Nanobody design against a ureidoglycine aminohydrolase cupin protein

The target is an (S)-ureidoglycine aminohydrolase cupin domain-containing protein from Aureimonas, possibly one domain of it. The site spans several strands and loops, mixing hydrophobic and charged side chains.

Target sequence: MTMPIFNISDDIDLTPAMPAQGREGGSYRRQIWQDSTENGTIIAVWKAESGIYNYPGRDLEETFVVVEGEAIYSQADETPVTIGPGTIVSIAKGVPSRLEILSPFRKLATVIPKP

Starting nanobody: QVQLVESGGGLVQAGGSLRLSCAVSGRVSAWALFGWFRQAPGKEREFVATIDEIDMEILYADSVKGRFTISRDTAKNMVFLQMNSLKIEDTALYYCAVQNRSTGDYRLREEDVDYWGQGTQVTVSS

Co-folded model of the target and the binder:
Amino acid sequence: MTMPIFNISDDIDLTPAMPAQGREGGSYRRQIWQDSTENGTIIAVWKAESGIYNYPGRDLEETFVVVEGEAIYSQADETPVTIGPGTIVSIAKGVPSRLEILSPFRKLATVIPKP
Amino acid sequence: QVQLVESGGGLVQAGGSLRLSCAVSGRVSAWALFGWFRQAPGKEREFVATIDEIDMEILYADSVKGRFTISRDTAKNMVFLQMNSLKIEDTALYYCAVQNRSTGDYRLREEDVDYWGQGTQVTVSS
């Protein structure tokens, strides 16, 4: 087994992370594990500055736990909810989502592509 | 395995616009970074823009920020570069590039590119 050991608090350099497609702030992914297949599962720490992050329906599943910060979160057109440390979110394949980051934010995510 | 074919280059007057297309064939990882590089005569190949397949994060070189827009069409397996307000300094051979694996950040570095296109020429005249 070659999975490295990480502290969730490890500093992640966001330079030169830039806002995507009109959103404010930047984000960064630090991969902590990937299986050996080309489309294999990734486990990553995501760090993001305040701003609105809109995701289209993606050809993948994601489950994440918030470890730092707060956000207003919704999937598709469902009523937004506030999420914070300890909140677990599952995003099914093809489901769009909106994440409005309110404070410096970290999540631990497992991302799984599906055929 | 992965092939990249650029199109849309040509001759355009300064201040004009062009849209480059990159047709991607073959299996692309869900973790892929897509991007554009360019090489002007007598210069090193330089980064222009990148887009992350998973998070759709986008980075631009400072020299093109605000003028160029990269986009991805996953259904058609295409990558685009919309170039507006073109300058003579934008004259170059433009390459589509793919990093078909994750490296842990959104920055596409030349040494990490797995597949290159053949390039399409953009010439900006005064």

Numbering is sequential along each chain, not by an antibody scheme. Initially, CDR1 lies against target Glu38 to Gly40 and nearby hydrophobic residues, CDR2 forms salt bridges with target Arg23, Arg29 and Arg58, and CDR3 meets the target strand from Tyr28 to Gln31.

All structures and binding changes here are computed, and none is confirmed by measurement. Each round edits the working design, the best so far, and only improvements are carried forward.

Round 1. G104V+Y106R changes a CDR3 glycine that grazes target Arg29 to Gln31 and a tyrosine lying against target Tyr28 and Arg29. Once these edits are made, the predicted interaction is undermined. The variant has no reliable pose, so contacts cannot tell us which edit is responsible.

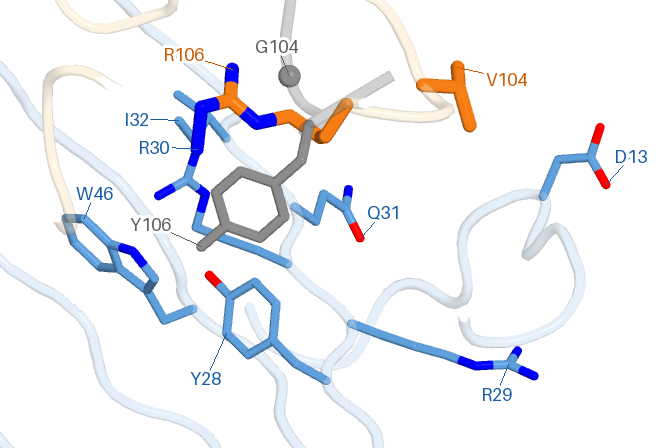
G104V+Y106R near target Tyr28 to Gln31, with old side chains gray, new ones orange and target residues blue. Throughout, dashed lines are the polar contacts of just the one model drawn; the text follows the consensus of the predictions, so the two can differ.

Round 2. In W31Y+M56D+Y106E, the outgoing tryptophan rests on target Asn39, Gly40, Ile42, Val111 and Pro113 and hydrogen-bonds to the Gly40 backbone. Binder Met56 brushes target Arg23, and Tyr106 sits as before. After these edits, the binder is expected to lose affinity. No trustworthy pose emerges; losing the broad indole contact is a plausible cause, though not isolated.

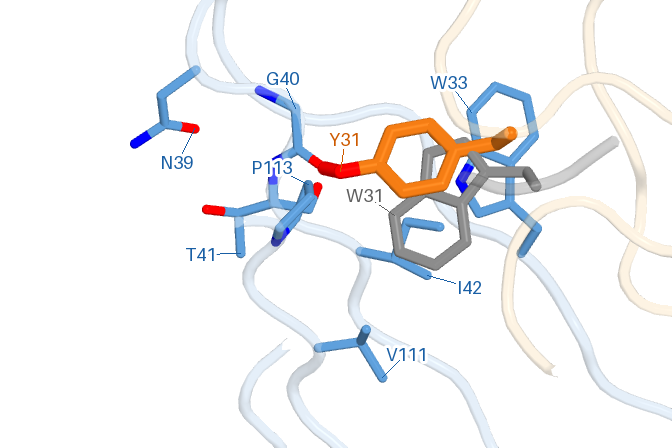
W31Y among target Asn39, Gly40, Ile42, Val111 and Pro113.

Round 3. R27I+N100Q+D105I replaces residues in marginal contact with target Asn39, Glu38 and Arg29, respectively. The variant's modelled binding underperforms the working design. Its placement is uncertain, leaving the loss unexplained.

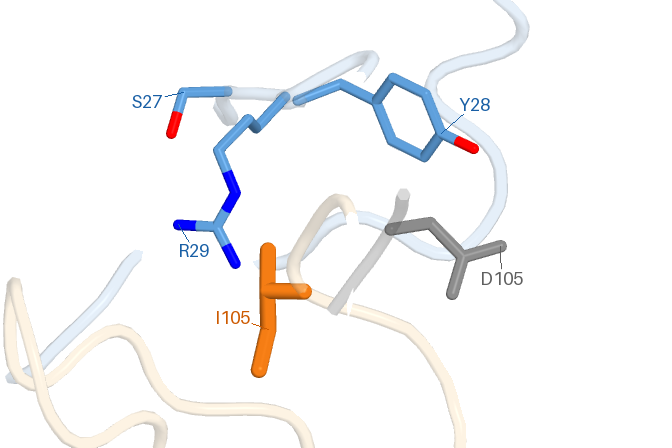
D105I, laid onto the earlier pose, near target Ser27, Tyr28 and Arg29.

Round 4. I54L+D55L alters CDR2, where Ile54 touches target Leu60 and hydrogen-bonds through its backbone to target Arg58, while Asp55 pairs with target Arg29 and Arg58. Predicted binding improves, and both edits are kept. Leu54 now contacts target Leu60 and Pro113, while Leu55 lies against target Arg29 and makes a backbone hydrogen bond to Arg58. Binder Arg27 also gains a salt bridge to target Glu38. Nonpolar packing may repay the lost ion pairs, since arginine offers an aliphatic stem as well as a charge.

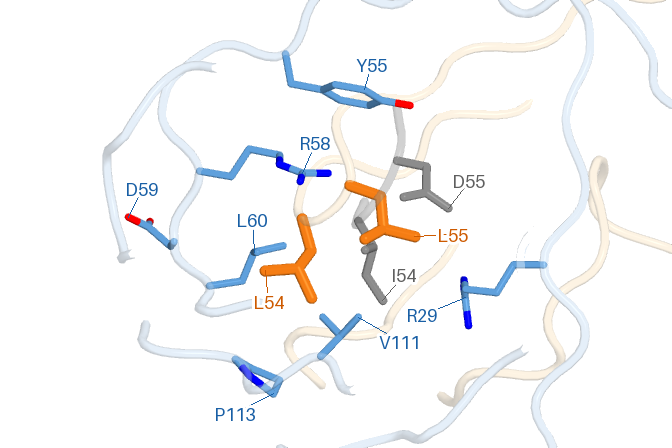
I54L+D55L beside target Arg29, Arg58, Leu60 and Pro113.

Round 5. M56K+E57D+Y106V replaces a methionine that rests on target Pro56 and Arg58 and bonds through its backbone to target Arg23. The glutamate now only skims Arg23, and the tyrosine meets target Ser27 and Tyr28. With these edits the modelled interaction is strengthened, and all three stay. Lys56 preserves the methionine's contacts, Asp57 touches target Ala20 and forms a salt bridge with Arg23, and Val106 has no steady partner. The shorter acid may place its charge better, though its share cannot be separated.

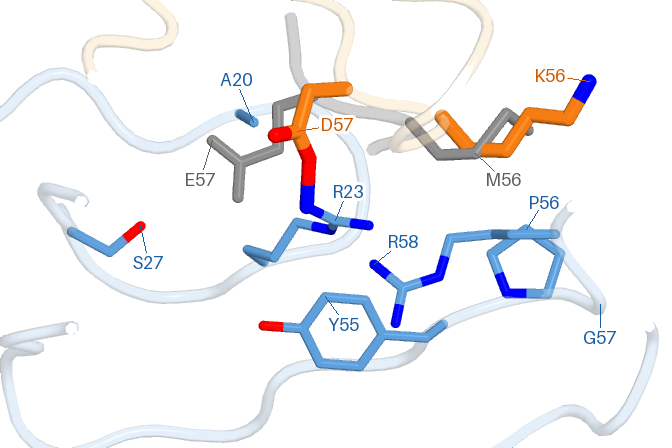
M56K+E57D near target Ala20, Arg23, Pro56 and Arg58.

Round 6. D105L changes a CDR3 aspartate lying against target Tyr28. After this edit, the binder is predicted to lose affinity. Leu105 gives up that contact and only grazes target Arg29, so it probably adds hydrophobic surface with nowhere to bury it.

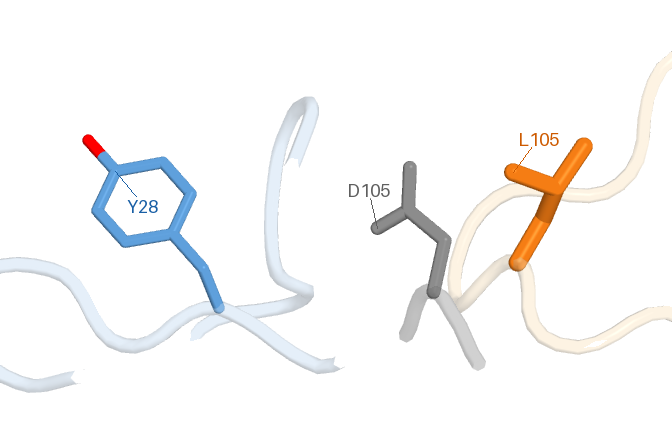
D105L beside target Tyr28.

Round 7. L55G+L59Y+S102Y involves Leu55, now loosely touching target Leu60 and three arginines; Leu59, on target Met18; and Ser102, hydrogen-bonded to target Arg29 and Gln31. The variant's computed binding falls far below the working design's. No dependable pose results. A tyrosine may be too large for the serine's polar niche, but either other edit could contribute.

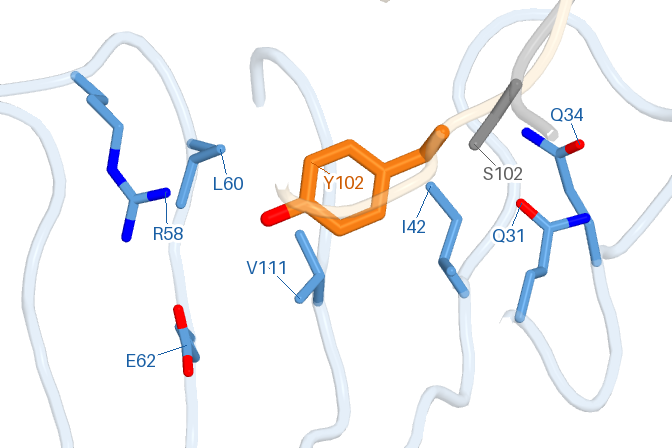
S102Y near target Gln31, Gln34 and Ile42.

Round 8. R27Y+D105T replaces the arginine paired with target Glu38 and the aspartate on target Tyr28. Predicted binding is reduced. Tyr27 hydrogen-bonds to target Glu38 and Asn39, while Thr105 scarcely reaches target Arg29. Neutral hydrogen bonds may not compensate for the lost salt bridge and aspartate contact.

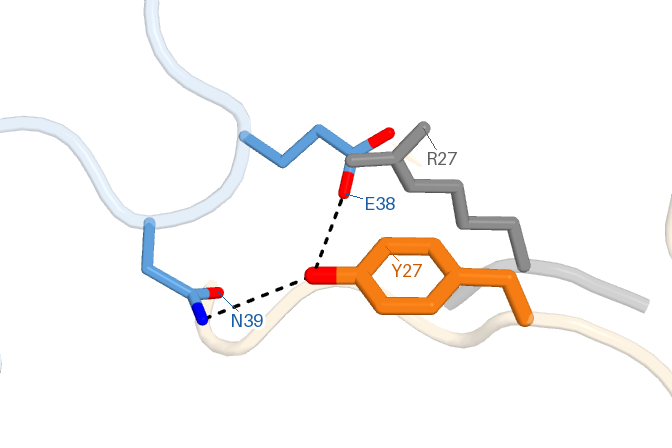
R27Y beside target Glu38 and Asn39.

Round 9. V28A+D105Y changes a valine that brushes target Glu38, along with the aspartate on target Tyr28. Once both are made, the computed interaction is weakened. Ala28 has no stable contact, and Tyr105 still lies against target Tyr28, so the contacts offer little explanation.

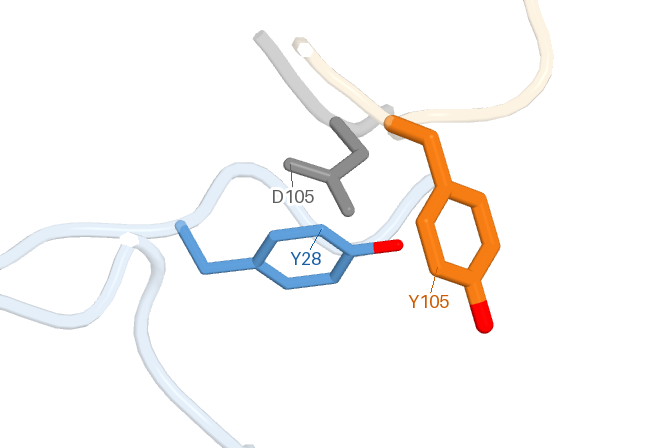
D105Y beside target Tyr28.

Round 10. G104H+D105G+R107G edits CDR3, where Gly104 shares a main-chain hydrogen bond with target Arg29 and Asp105 meets target Tyr28. Binder Arg107 bonds to the backbone of target Pro16 and leans on Met18. After these edits, a large loss in affinity is expected. His104 retains a backbone bond to Arg29, but the new glycines hardly touch the target. Stripping two side chains probably costs contacts and loosens the loop.

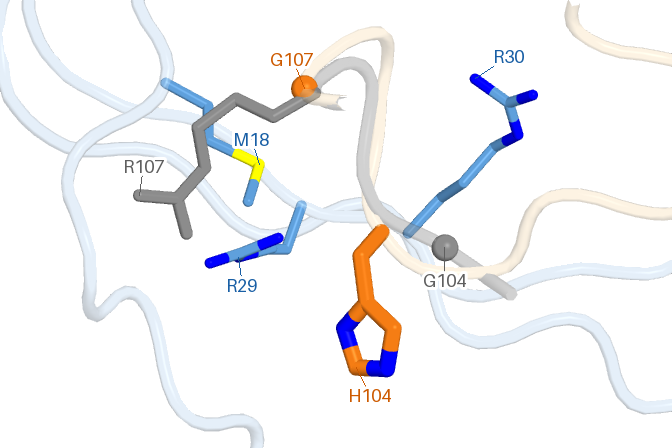
G104H+R107G near target Met18, Arg29 and Arg30, with the old binder laid onto the new pose.

Round 11. D52N neutralizes an aspartate that initially paired with target Arg29 but now has no steady contact. The variant's predicted binding outperforms the working design, and the edit is kept. Asn52 has no steady contact either, so the gain may be indirect, perhaps from removing an unpaired charge or settling CDR2.

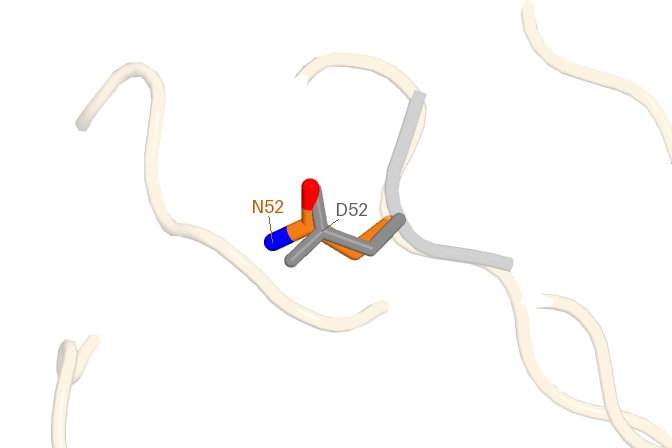
D52N, with no target residue close enough to draw.

Round 12. R27L+I58L changes an arginine now just brushing target Glu38 and an isoleucine sharing a main-chain hydrogen bond with target Gln21. Modelled binding is sharply reduced. Leu27 finds no lasting partner, and Leu58 loses the hydrogen bond, only skimming target Pro19 and Ala20. Beta-branched isoleucine may better hold the backbone extended for pairing, although losing the arginine could also matter.

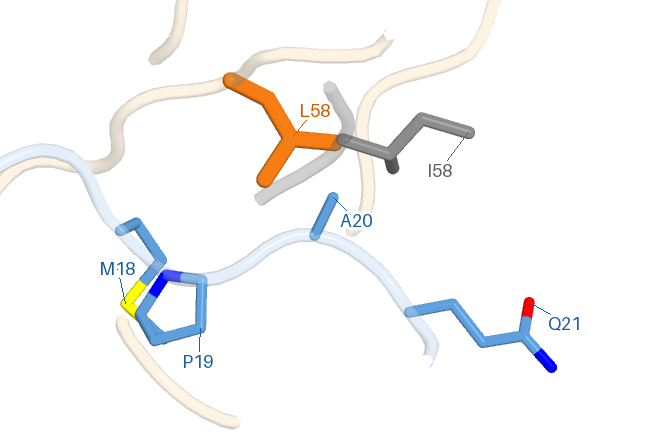
I58L alongside target Met18 to Gln21.

Round 13. R27Q+D57E replaces the same arginine and the aspartate paired with target Arg23. Once these edits are made, the predicted interaction is undermined. Yet Gln27 hydrogen-bonds to target Glu38, and Glu57 pairs with both target Arg23 and Arg29. Binder Lys56 loses its backbone bond to Arg23, suggesting that the longer acid may displace the loop.

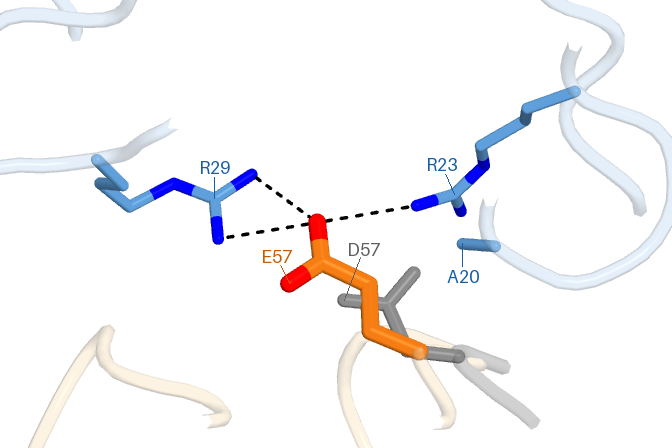
D57E near target Ala20, Arg23 and Arg29.

Round 14. L54R+L55F replaces the leucine on target Leu60 and Pro113 and its neighbour on target Arg29. After these edits, the binder is expected to lose affinity. Phe55 reaches target Arg29, Leu60 and Val111, while Arg54 leaves Leu60 and bonds to the backbones of target Asp59 and Lys114. Binder Glu53 ends up near target Asp59, and that repulsion may help outweigh the added contacts.

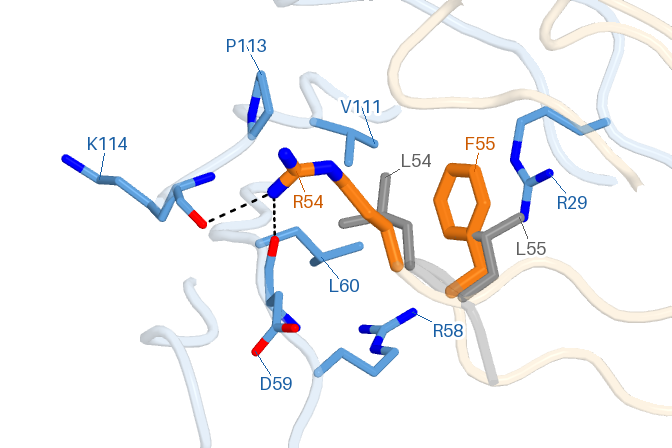
L54R+L55F among target Arg29, Asp59, Leu60, Val111 and Pro113.

Round 15. In L33Q+S102T+T103D, the leucine has no steady target contact, the serine bonds to target Gln31 and touches Ile42, and Thr103 bonds to the Gln31 backbone. The variant's computed binding underperforms the working design. Thr102 preserves the serine's contacts and Gln33 makes none, while Asp103 rests on target Arg30 and Gln31 without the hydrogen bond. Losing that hydroxyl is a likely cost, though Gln33 might disturb the nanobody itself.

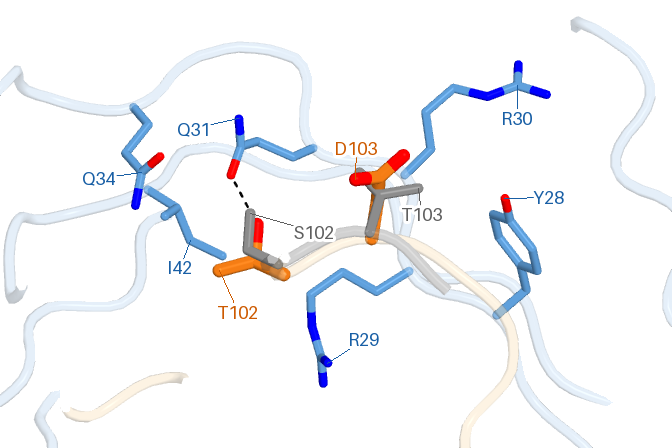
S102T+T103D near target Arg30, Gln31 and Ile42.

Round 16. Q99G+S102T changes a glutamine with no steady target contact and the serine meeting target Gln31 and Ile42. Predicted binding improves, and both edits are kept. Thr102 retains the Gln31 hydrogen bond and now nestles against that residue, while binder Asp105 gains contact with target Ala17. Gly99 stays clear of the target but may let CDR3 settle; neither edit can take sole credit.

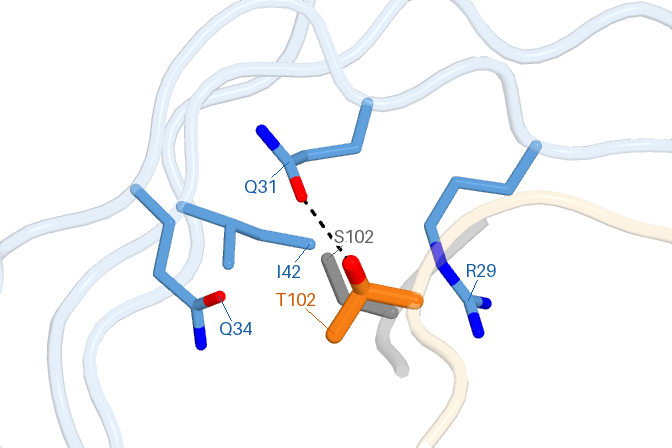
S102T near target Arg29, Gln31, Gln34 and Ile42.

The best design carries D52N+I54L+D55L+M56K+E57D+Q99G+S102T+Y106V. It is predicted to bind far better than the start, with a confidently modelled interface.

Final sequence: QVQLVESGGGLVQAGGSLRLSCAVSGRVSAWALFGWFRQAPGKEREFVATINELLKDILYADSVKGRFTISRDTAKNMVFLQMNSLKIEDTALYYCAVGNRTTGDVRLREEDVDYWGQGTQVTVSS

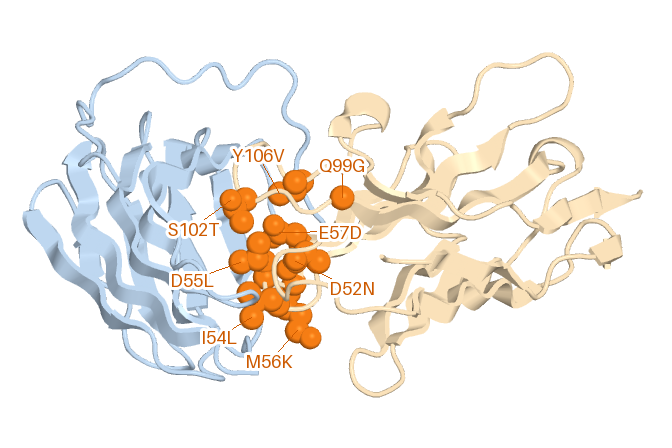
The final complex, with the target pale blue, the binder pale orange and changed side chains as orange spheres.

The predictions favor a binder that engages this target with all three loops. In CDR1, they favor keeping Trp31 on target Ile42, Val111 and Pro113, and Arg27 beside target Glu38, although neither is edited alone. In CDR2, they favor leucines at 54 and 55, neutral Asn52, Lys56 along target Pro56 and Arg58, a short acid at 57 for target Arg23, and Ile58 pairing its backbone with target Gln21. In CDR3, they favor small hydroxyl side chains at 102 and 103 for target Gln31, Gly104 against the target Arg29 backbone, and aspartate at 105, where every variant with a replacement fares worse.

They disfavor combinations that put bulky residues at binder positions 102 or 104, strip contacting side chains to glycine, or bring like charges together. Extra side-chain contacts do not ensure better predicted binding, particularly when a backbone hydrogen bond is lost in exchange.